# Mutational analysis of a minibinder against a bacterial DNA-binding protein

The chemical problem at this site was a surface of mixed character. The target, a bacterial DNA-binding protein, presented acidic side chains, an arginine, hydrophobic patches and exposed loop backbone, all to be met by one 64-residue minibinder. All structures and binding outcomes described here were computed, and none was measured.

Target sequence: MSPESNNLIPGSPKEWLVRAKSNLALARAEKPKEVFWEDMCYNAQQAAEKALKAVLQHFQITFRFIHDLEELIDTLEKSGITFPSDLKQAAVLTQYAIETRYPGHFEEITEADYRQALEIANRLVEWAEDVISAHNRNQELK

Starting binder: MTRKERIELIQRGLRLYRAHDLQGKPSEEEVVTEAGNKFRLKVEDGVIYAFNAKNELVFKANVL

Predicted complex (target, then binder):
């Protein structure tokens, strides 16, 4: 059975995080032969995006509903939240959430691209969980 | 155009879109990539257009 959604307040930090974990689970699953690598990477991007939004919402920081991960990260940092510098490469995942059309040649998305995207998304979701959990414990102590 | 260059142009286009949409700045920009190639970026109605030095469209990306 799917995760229980009737316990989630729309737009809450918990909803963002549960949805991020759902996308991460899809990105990490064994790829069916009919699925393109870009579809897997899309789920990795969505997991990263929702993890960032969960943290922003948790700290009540205003953000736009947008796929641009660099903007979300910039918003986090400008608000004083420490963001791991080695995760700033997450900005490259934004490409997987936008539809691209062109009349010329392009390089195909590869398994290596997918593995990089998955690693970044996994680390972002873990980071988001840790930040929210640590902040909640500090609030309970006071 | 390499994949790295396409990613760079998408990021530059996203920044152009953000500046235009939020601050009313110009909707077009000439850019030179790390590889030294010139492109013209245009944002309109939630779409990034990228043109090469010969003014040929090389991609468009819907950011909405």
């Amino acid at each position: 059975m799917s995760p229980e959604s009737n316990n989630l307040i729309p737009g809450s930090p918990k909803e963002w995080l549960v949805r991020a974990k759902s996308n991460l689970a899809l990105a990490r699953a064994e790829k069916p032969k009919e699925v393109f690598w870009e579809d897997m990477c899309y789920n990795a991007q969505q997991a990263a995006e929702k993890a960032l939004k969960a943290v922003l919402q948790h700290f009540q920081i205003t953000f736009r509903f947008i796929h641009d991960l660099e903007e979300l990260i910039d918003t986090l940092e400008k608000s004083g939240i420490t963001f791991p510098s080695d995760l700033k490469q997450a900005a490259v995942l934004t490409q997987y959430a936008i539809e691209t059309r062109y009349p010329g040649h392009f390089e195909e998305i590869t398994e290596a691209d997918y593995r990089q995207a998955l690693e970044i998304a996994n680390r972002l979701v873990e980071w988001a969980e840790d930040v929210i959990s640590a902040h909640n414990r500090n609030q309970e102590l006071k | 155009m390499t994949r790295k260059e396409r990613i760079e142009l998408i990021q530059r286009g996203l920044r152009l879109y953000r500046a235009h949409d939020l601050q009313g700045k110009p909707s077009e920009e000439e850019v030179v990539t790390e590889a030294g190639n010139k492109f013209r970026l245009k944002v309109e109605d939630g779409v990034i257009y990228a043109f090469n030095a010969k003014n040929e469209l090389v991609f468009k990306a819907n950011v909405l």

In the starting model, the binder's first helix ran from target E107 and D113, past V92 and Q95, to E70, D74 and R64. Its fourth strand lay alongside the target loop spanning E99 to Y102. Each mutant was made from the best design so far and compared with it.

## 1. R6N+Q11N+L22H

In the binder's first helix, R6 only grazed the target, Q11 hydrogen-bonded to target E70, and L22 packed against target R64. The predicted effect of R6N+Q11N+L22H on binding was strongly unfavorable, and the starting design was retained. No reliable complex emerged, and the loss could not be assigned to any one mutation.

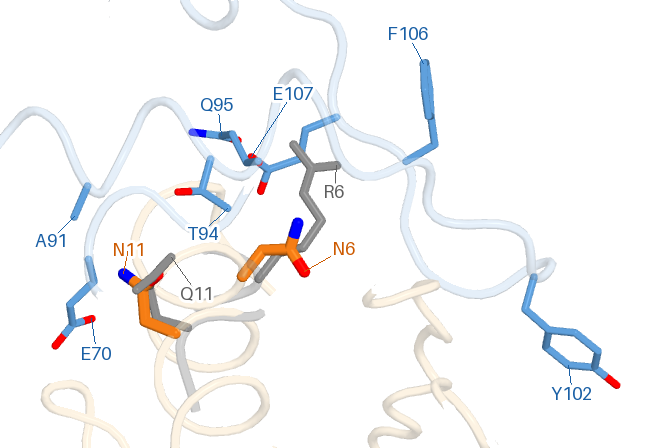
R6N and Q11N near target E70, Q95 and F106, with old side chains in gray, new ones in orange and target residues in blue. Dashes in these pictures mark polar contacts in a single prediction; the discussion ignores those that don't recur across predictions.

## 2. R6H

Binder R6 lay loosely beside target Q95, Y102, F106 and E107. The R6H mutant was predicted to bind more tightly than the starting design and became the best design so far. H6 packed against target F106, although binder R3 lost its packing on target D113. The compact ring probably settled against the phenylalanine more readily than the flexible arginine had.

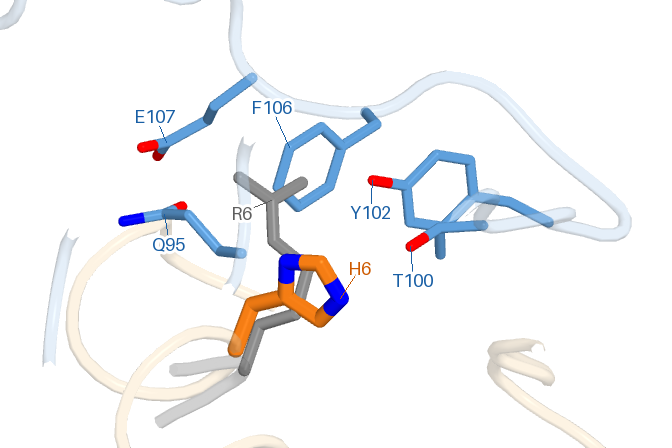
R6H with target Q95, Y102, F106 and E107.

## 3. R18Y

R18, late in the binder helix, formed salt bridges with target E70 and D74 and packed on E71. With R18Y, predicted binding went down, and the mutation was dropped. Y18 instead packed on target I66 and hydrogen-bonded to the H67 backbone, while contacts shifted along the helix. These gains apparently did not repay the loss of a positive charge beside an acidic cluster.

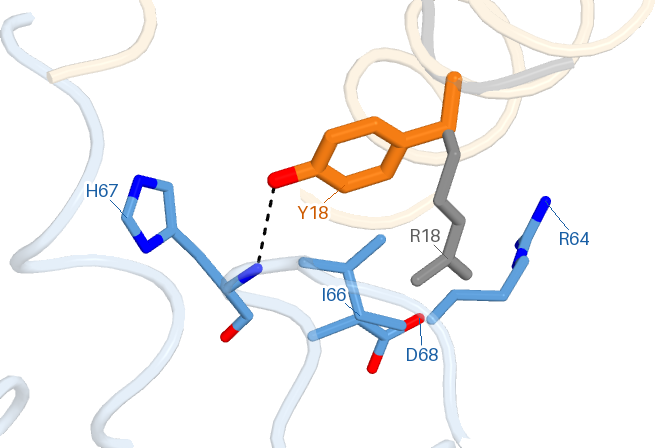
R18Y with target R64, I66, H67 and D68, the old binder overlaid on the new pose.

## 4. R15Y

One helical turn earlier, binder R15 packed against target E70 and formed a salt bridge with it. The binder bearing R15Y was predicted to adhere far less well than the best design so far and was discarded. It could not be placed on the target with confidence. A neutral, rigid ring was presumably a poor substitute for a charged chain reaching a carboxylate.

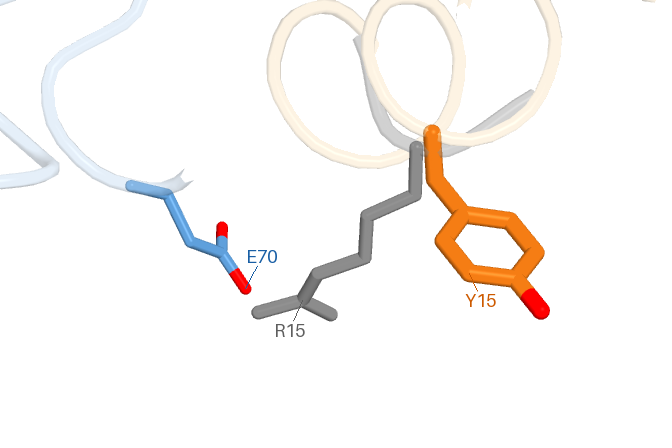
R15Y beside target E70.

## 5. F59L

F59, in the binder's fourth strand, rested on target T100 and Y102. In the F59L mutant, the modelled association was weaker, so phenylalanine was kept. L59 scarcely reached the loop, and binder K60 lost its packing on target R101 and binder Q11 its hydrogen bond to target E70. Leucine likely offered too little flat surface to span this patch.

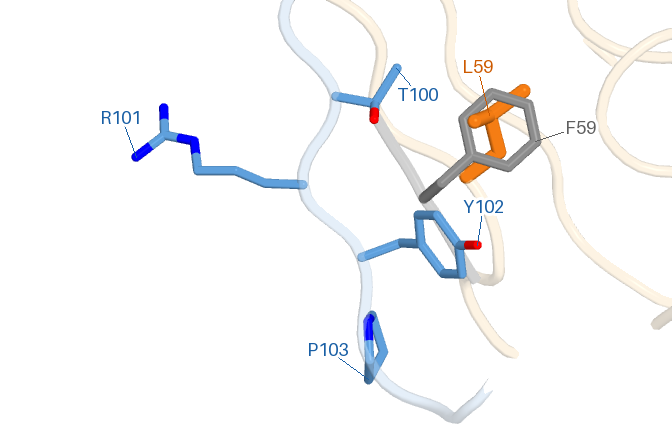
F59L with target T100, R101, Y102 and P103.

## 6. L14I+F59Y+K60R

Binder L14 packed from the helix onto target D68 and T94, and F59 onto T100 and Y102, while K60 packed on target R101 and shared a backbone hydrogen bond with it. The computed verdict on L14I+F59Y+K60R was strongly unfavorable, and none was kept. No dependable pose was found. Each exchange was conservative, but added branching or bulk at any of these contacts could have disturbed the fit.

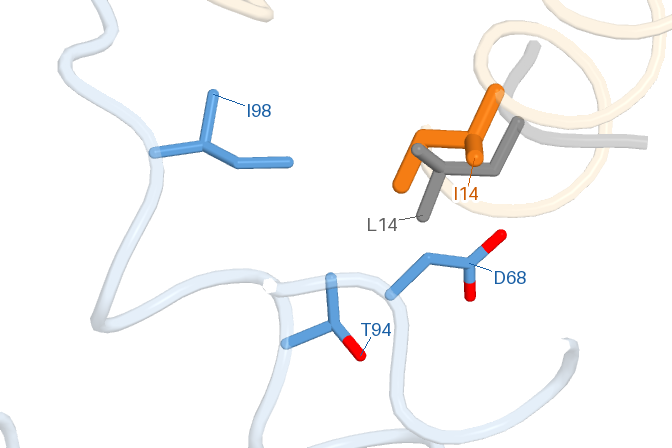
L14I with target D68, T94 and I98.

## 7. R3W

At the start of the helix, binder R3 formed a salt bridge with target D113, hydrogen-bonded to Q95, Y96 and E107, and packed on E107 and I109. The R3W mutant was predicted to bind far less tightly than the best design so far and was set aside. It yielded no credible complex. The bulky, uncharged indole probably could neither fit this polar niche nor pair with the aspartate.

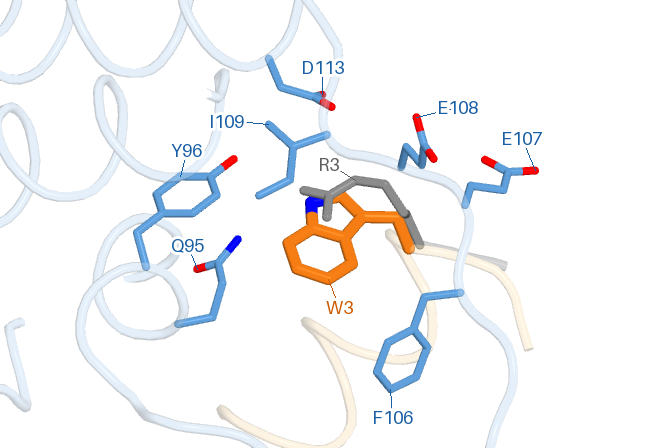
R3W with target Q95, Y96, E107, I109 and D113.

## 8. A61H

A61, in the binder strand, made only marginal contact with target I98, E99 and T100. When A61H was applied, predicted binding fell, and alanine was retained. H61 hydrogen-bonded to target E99 and the T94 backbone and packed on Q95 and A97. However, binder I7 and Q11 lost contacts with target V92, A91 and E70, suggesting that the ring gained its place by displacing the helix.

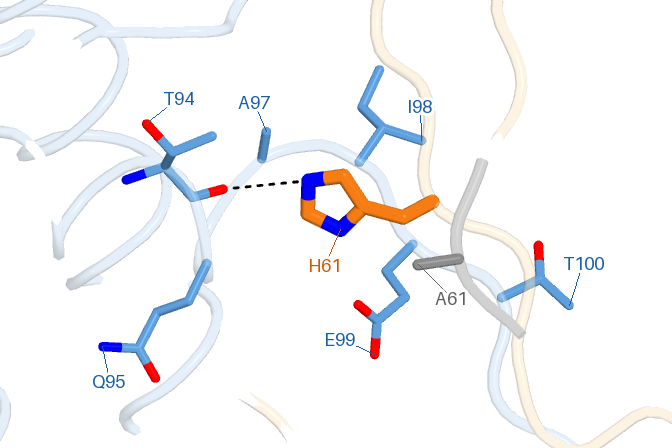
A61H with target T94, Q95, A97, I98 and E99.

## 9. D21P

Toward the end of the helix, binder D21 formed a salt bridge with target R64. The binder carrying D21P was expected to hold the target less well and was not pursued. P21 made no persistent target contact, and neighboring L22 lost its packing on the same arginine. Proline removed the complementary charge and may also have distorted the helix end.

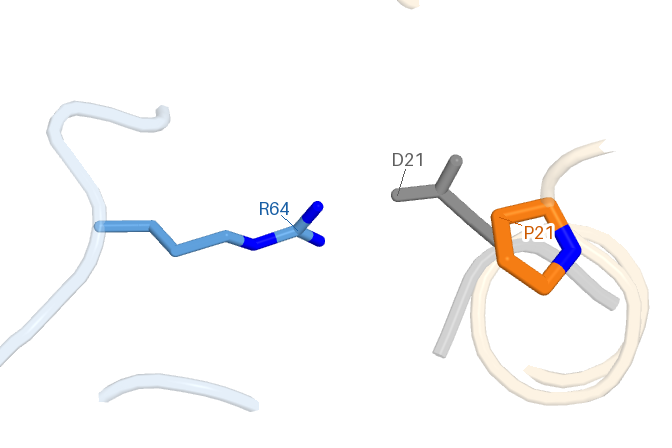
D21P beside target R64.

## 10. R3K

Binder R3 sat among target Q95, Y96, E107 and I109, paired with D113. In the R3K mutant, the predicted association was stronger, making it the best design so far. K3 kept the D113 salt bridge and the E107 contacts and hydrogen-bonded to the target E108 backbone. Binder H6 gained a hydrogen bond to target Y102 and A61 packed on T100, although Q11 released E70. Unlike tryptophan, lysine preserved the charge, and its slimmer tip may have eased the fit.

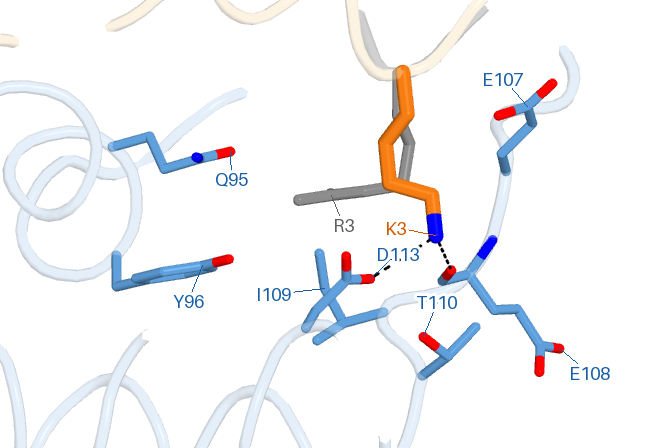
R3K with target Q95, Y96, E107, E108 and D113.

## 11. A61I

Binder A61 now packed against target T100. A61I was evaluated, and the prediction for binding was strongly unfavorable, so alanine stayed. I61 packed on target I98 instead, and binder N62 gained a hydrogen bond to target E99. These contacts did not explain so large a loss, but the histidine and isoleucine results together suggested that there was little room here.

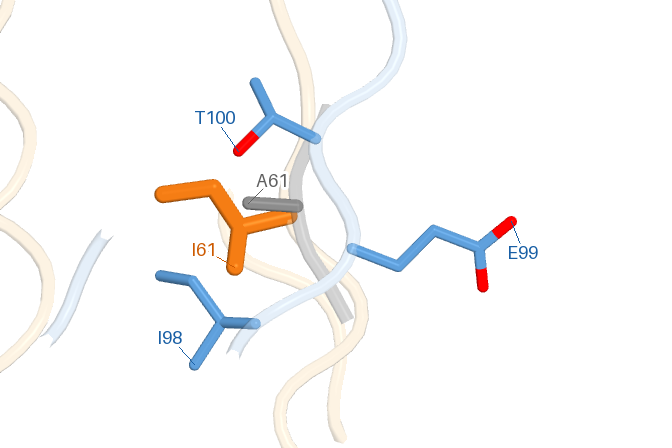
A61I with target I98, E99 and T100.

## 12. V63N

V63, in the binder's C-terminal tail, only brushed target I98. The V63N mutant was predicted to bind more tightly and became the best design so far. N63 itself made little contact, but binder L64 gained a backbone hydrogen bond with target H67 and packed on I98. The benefit was probably indirect, with replacement of the β-branched valine letting the tail settle against the target.

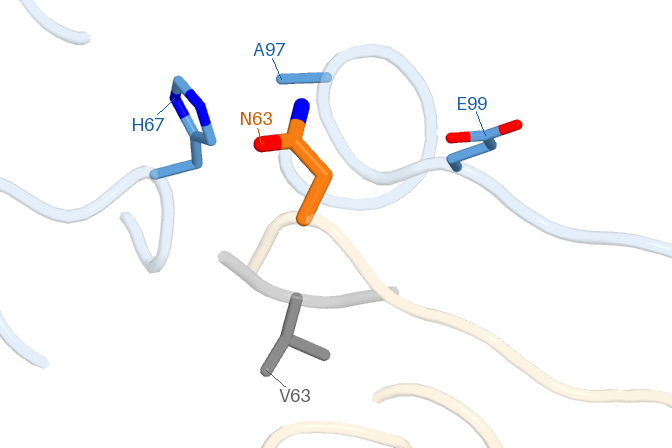
V63N with target H67, A97 and E99, the old binder overlaid on the new pose.

## 13. R18N+K60Q+N63H

Binder R18 paired with target D74 and packed on E71, K60 bonded through its backbone to target R101, and N63 touched the target only lightly. With R18N+K60Q+N63H, predicted binding dropped steeply, and all three were discarded. No trustworthy pose remained. Loss of the charge at position 18 was a plausible contributor, given R18Y, but was not isolated here.

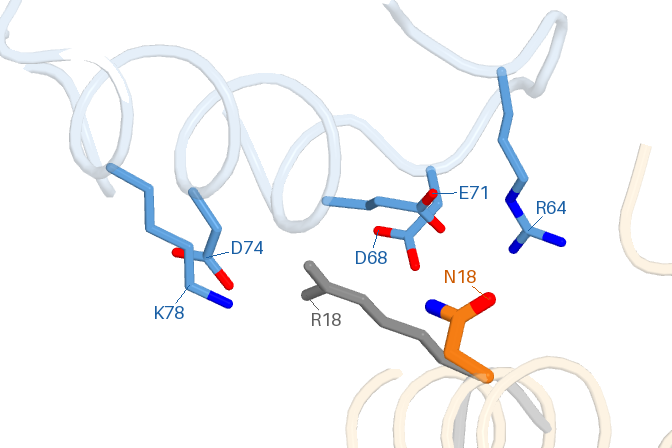
R18N with target R64, D68, E71, D74 and K78, the mutant overlaid on the earlier design's pose.

## 14. I7L

Binder I7 packed from the helix against target V92 and Q95. The binder bearing I7L was predicted to adhere about as well as the best design so far, which was left unchanged. L7 touched the same two residues, suggesting that this shallow patch accepted either branching pattern in a hydrophobic side chain of this size.

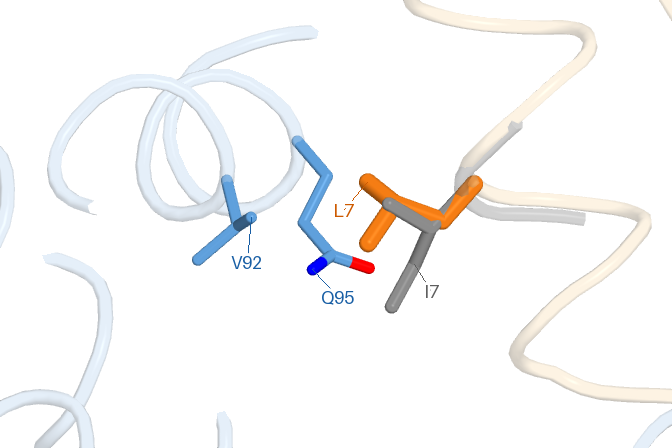
I7L with target V92 and Q95.

## 15. K60P

Binder K60 packed on target R101 and joined the strand to it through a backbone hydrogen bond. In the K60P mutant, the computed association was far weaker, and lysine was kept. No convincing complex was obtained. Proline lacks an amide hydrogen and restricts the backbone, so it likely disrupted pairing with the target loop.

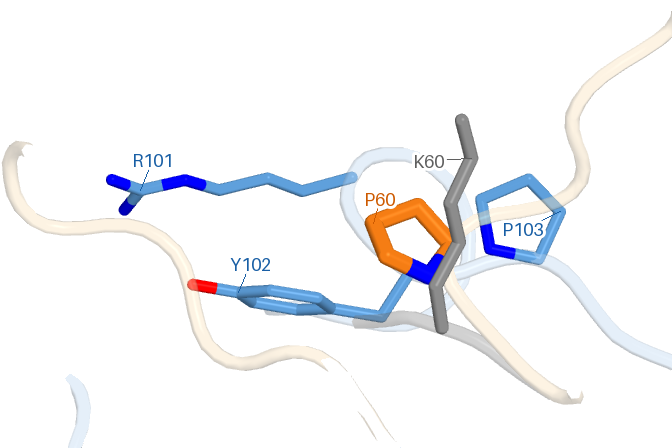
K60P with target R101, Y102 and P103.

## 16. N63S

In the binder tail, N63 lay at the fringe of target H67, A97, I98 and E99. The predicted effect of N63S on binding was neutral, and asparagine remained. S63 was just as loosely engaged. A small polar residue appeared sufficient, consistent with an indirect benefit from replacing valine.

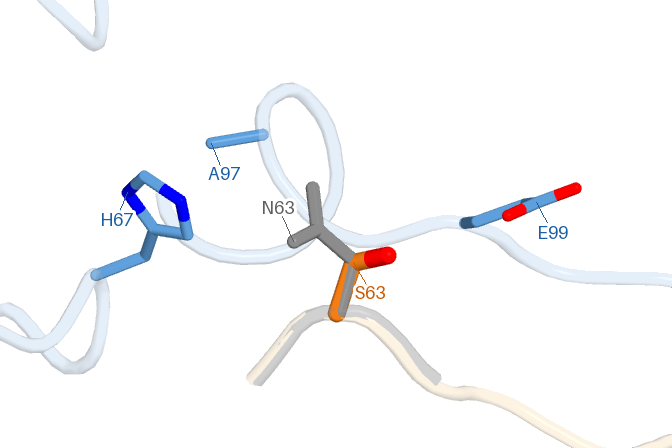
N63S with target H67, A97 and E99.

## 17. N62R

N62, in the binder strand, packed on target E99 and shared a backbone hydrogen bond with it. The N62R mutant was predicted to bind less tightly than the best design so far and was dropped. R62 formed no salt bridge with the glutamate, and its backbone paired with target I98 instead. Binder H6 exchanged target Y102 for E99, and I7 lost Q95. The long side chain may have unsettled the surrounding packing without gaining a charged partner.

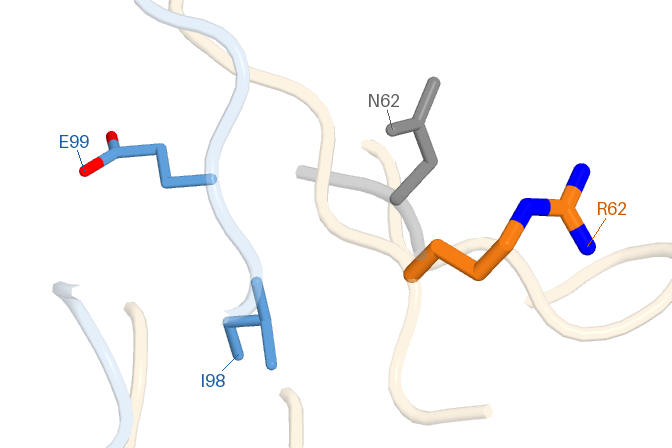
N62R with target I98 and E99.

## 18. H6K+I7L+Y17E

Along the binder helix, H6 packed on target Y102 and F106 and hydrogen-bonded to Y102, I7 contacted V92 and Q95, and Y17 hardly touched R64. With H6K+I7L+Y17E, predicted binding went up, and this mutant became the best design so far. K6 formed a salt bridge with target E99 while still packing on F106, and L7 kept the isoleucine's contacts. E17 paired with target R64, despite lying near the like-charged E71.

Binder I10, L14 and D21 gained packing, whereas F59 left target T100 and Y102, and K60 lost its backbone bond to R101. Since I7L alone had been neutral, the two new salt bridges were the likelier source of the gain, although neither was tested separately.

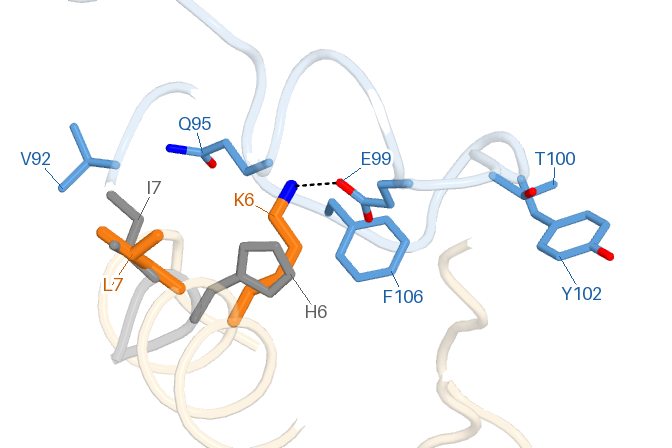
H6K and I7L with target V92, Q95, E99, Y102 and F106.

## 19. V58I

V58, in the binder's fourth strand, made only glancing contact with target F106. The binder carrying V58I was expected to hold the target as well as the best design so far, and valine was retained. I58 remained peripheral to target Y102, P103 and F106, probably too distant for an extra methylene to matter.

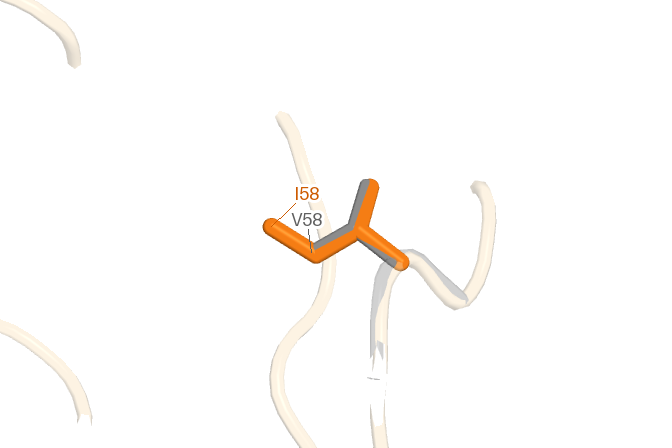
V58I, with no target residue close enough to be drawn.

## What the predictions favored at this site

The best design overall was mutant 18, which differed from the start by R3K+R6K+I7L+Y17E+V63N. Its interface was modelled with confidence, and its predicted binding was far better than that of the starting design.

Final binder: MTKKEKLELIQRGLRLERAHDLQGKPSEEEVVTEAGNKFRLKVEDGVIYAFNAKNELVFKANNL

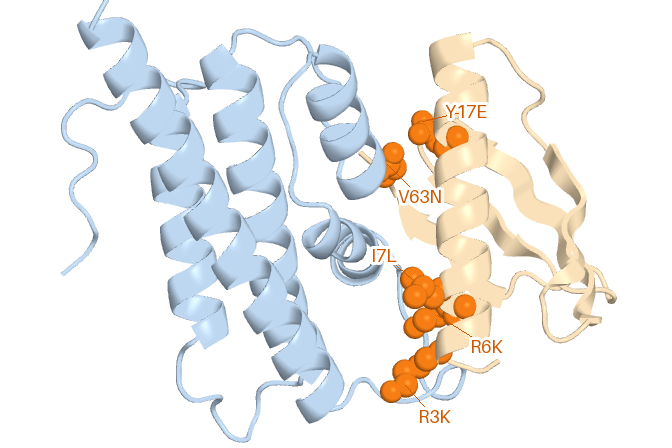
The final complex, with the target in pale blue, the binder in pale orange and side chains that differ from the start as orange spheres.

The predictions favored a helix whose charges complemented the target's. Binder K3, R15 and R18 met target D113, E70 and D74, with lysine preferred to arginine at position 3. At the far end, binder E17 and D21 paired with target R64. Position 6 did well with histidine against target F106, and lysine there also reached E99, although it was tested only in combination. Between these charges, binder L7, I10 and L14 packed over target V92, Q95, T94 and I98, with leucine or isoleucine serving equally at position 7.

Along the strand and tail, the models favored phenylalanine over leucine at position 59, alanine at 61, asparagine over arginine at 62, and asparagine or serine at 63. Much of this contact ran through the backbone, with binder K60, N62 and N63 finally pairing with target T100, I98 and H67. The changes to avoid, according to the predictions, were aromatic replacements for the basic residues at 3, 15 and 18, proline at 21 or 60, and added bulk at 61, even where the new side chain made contacts of its own.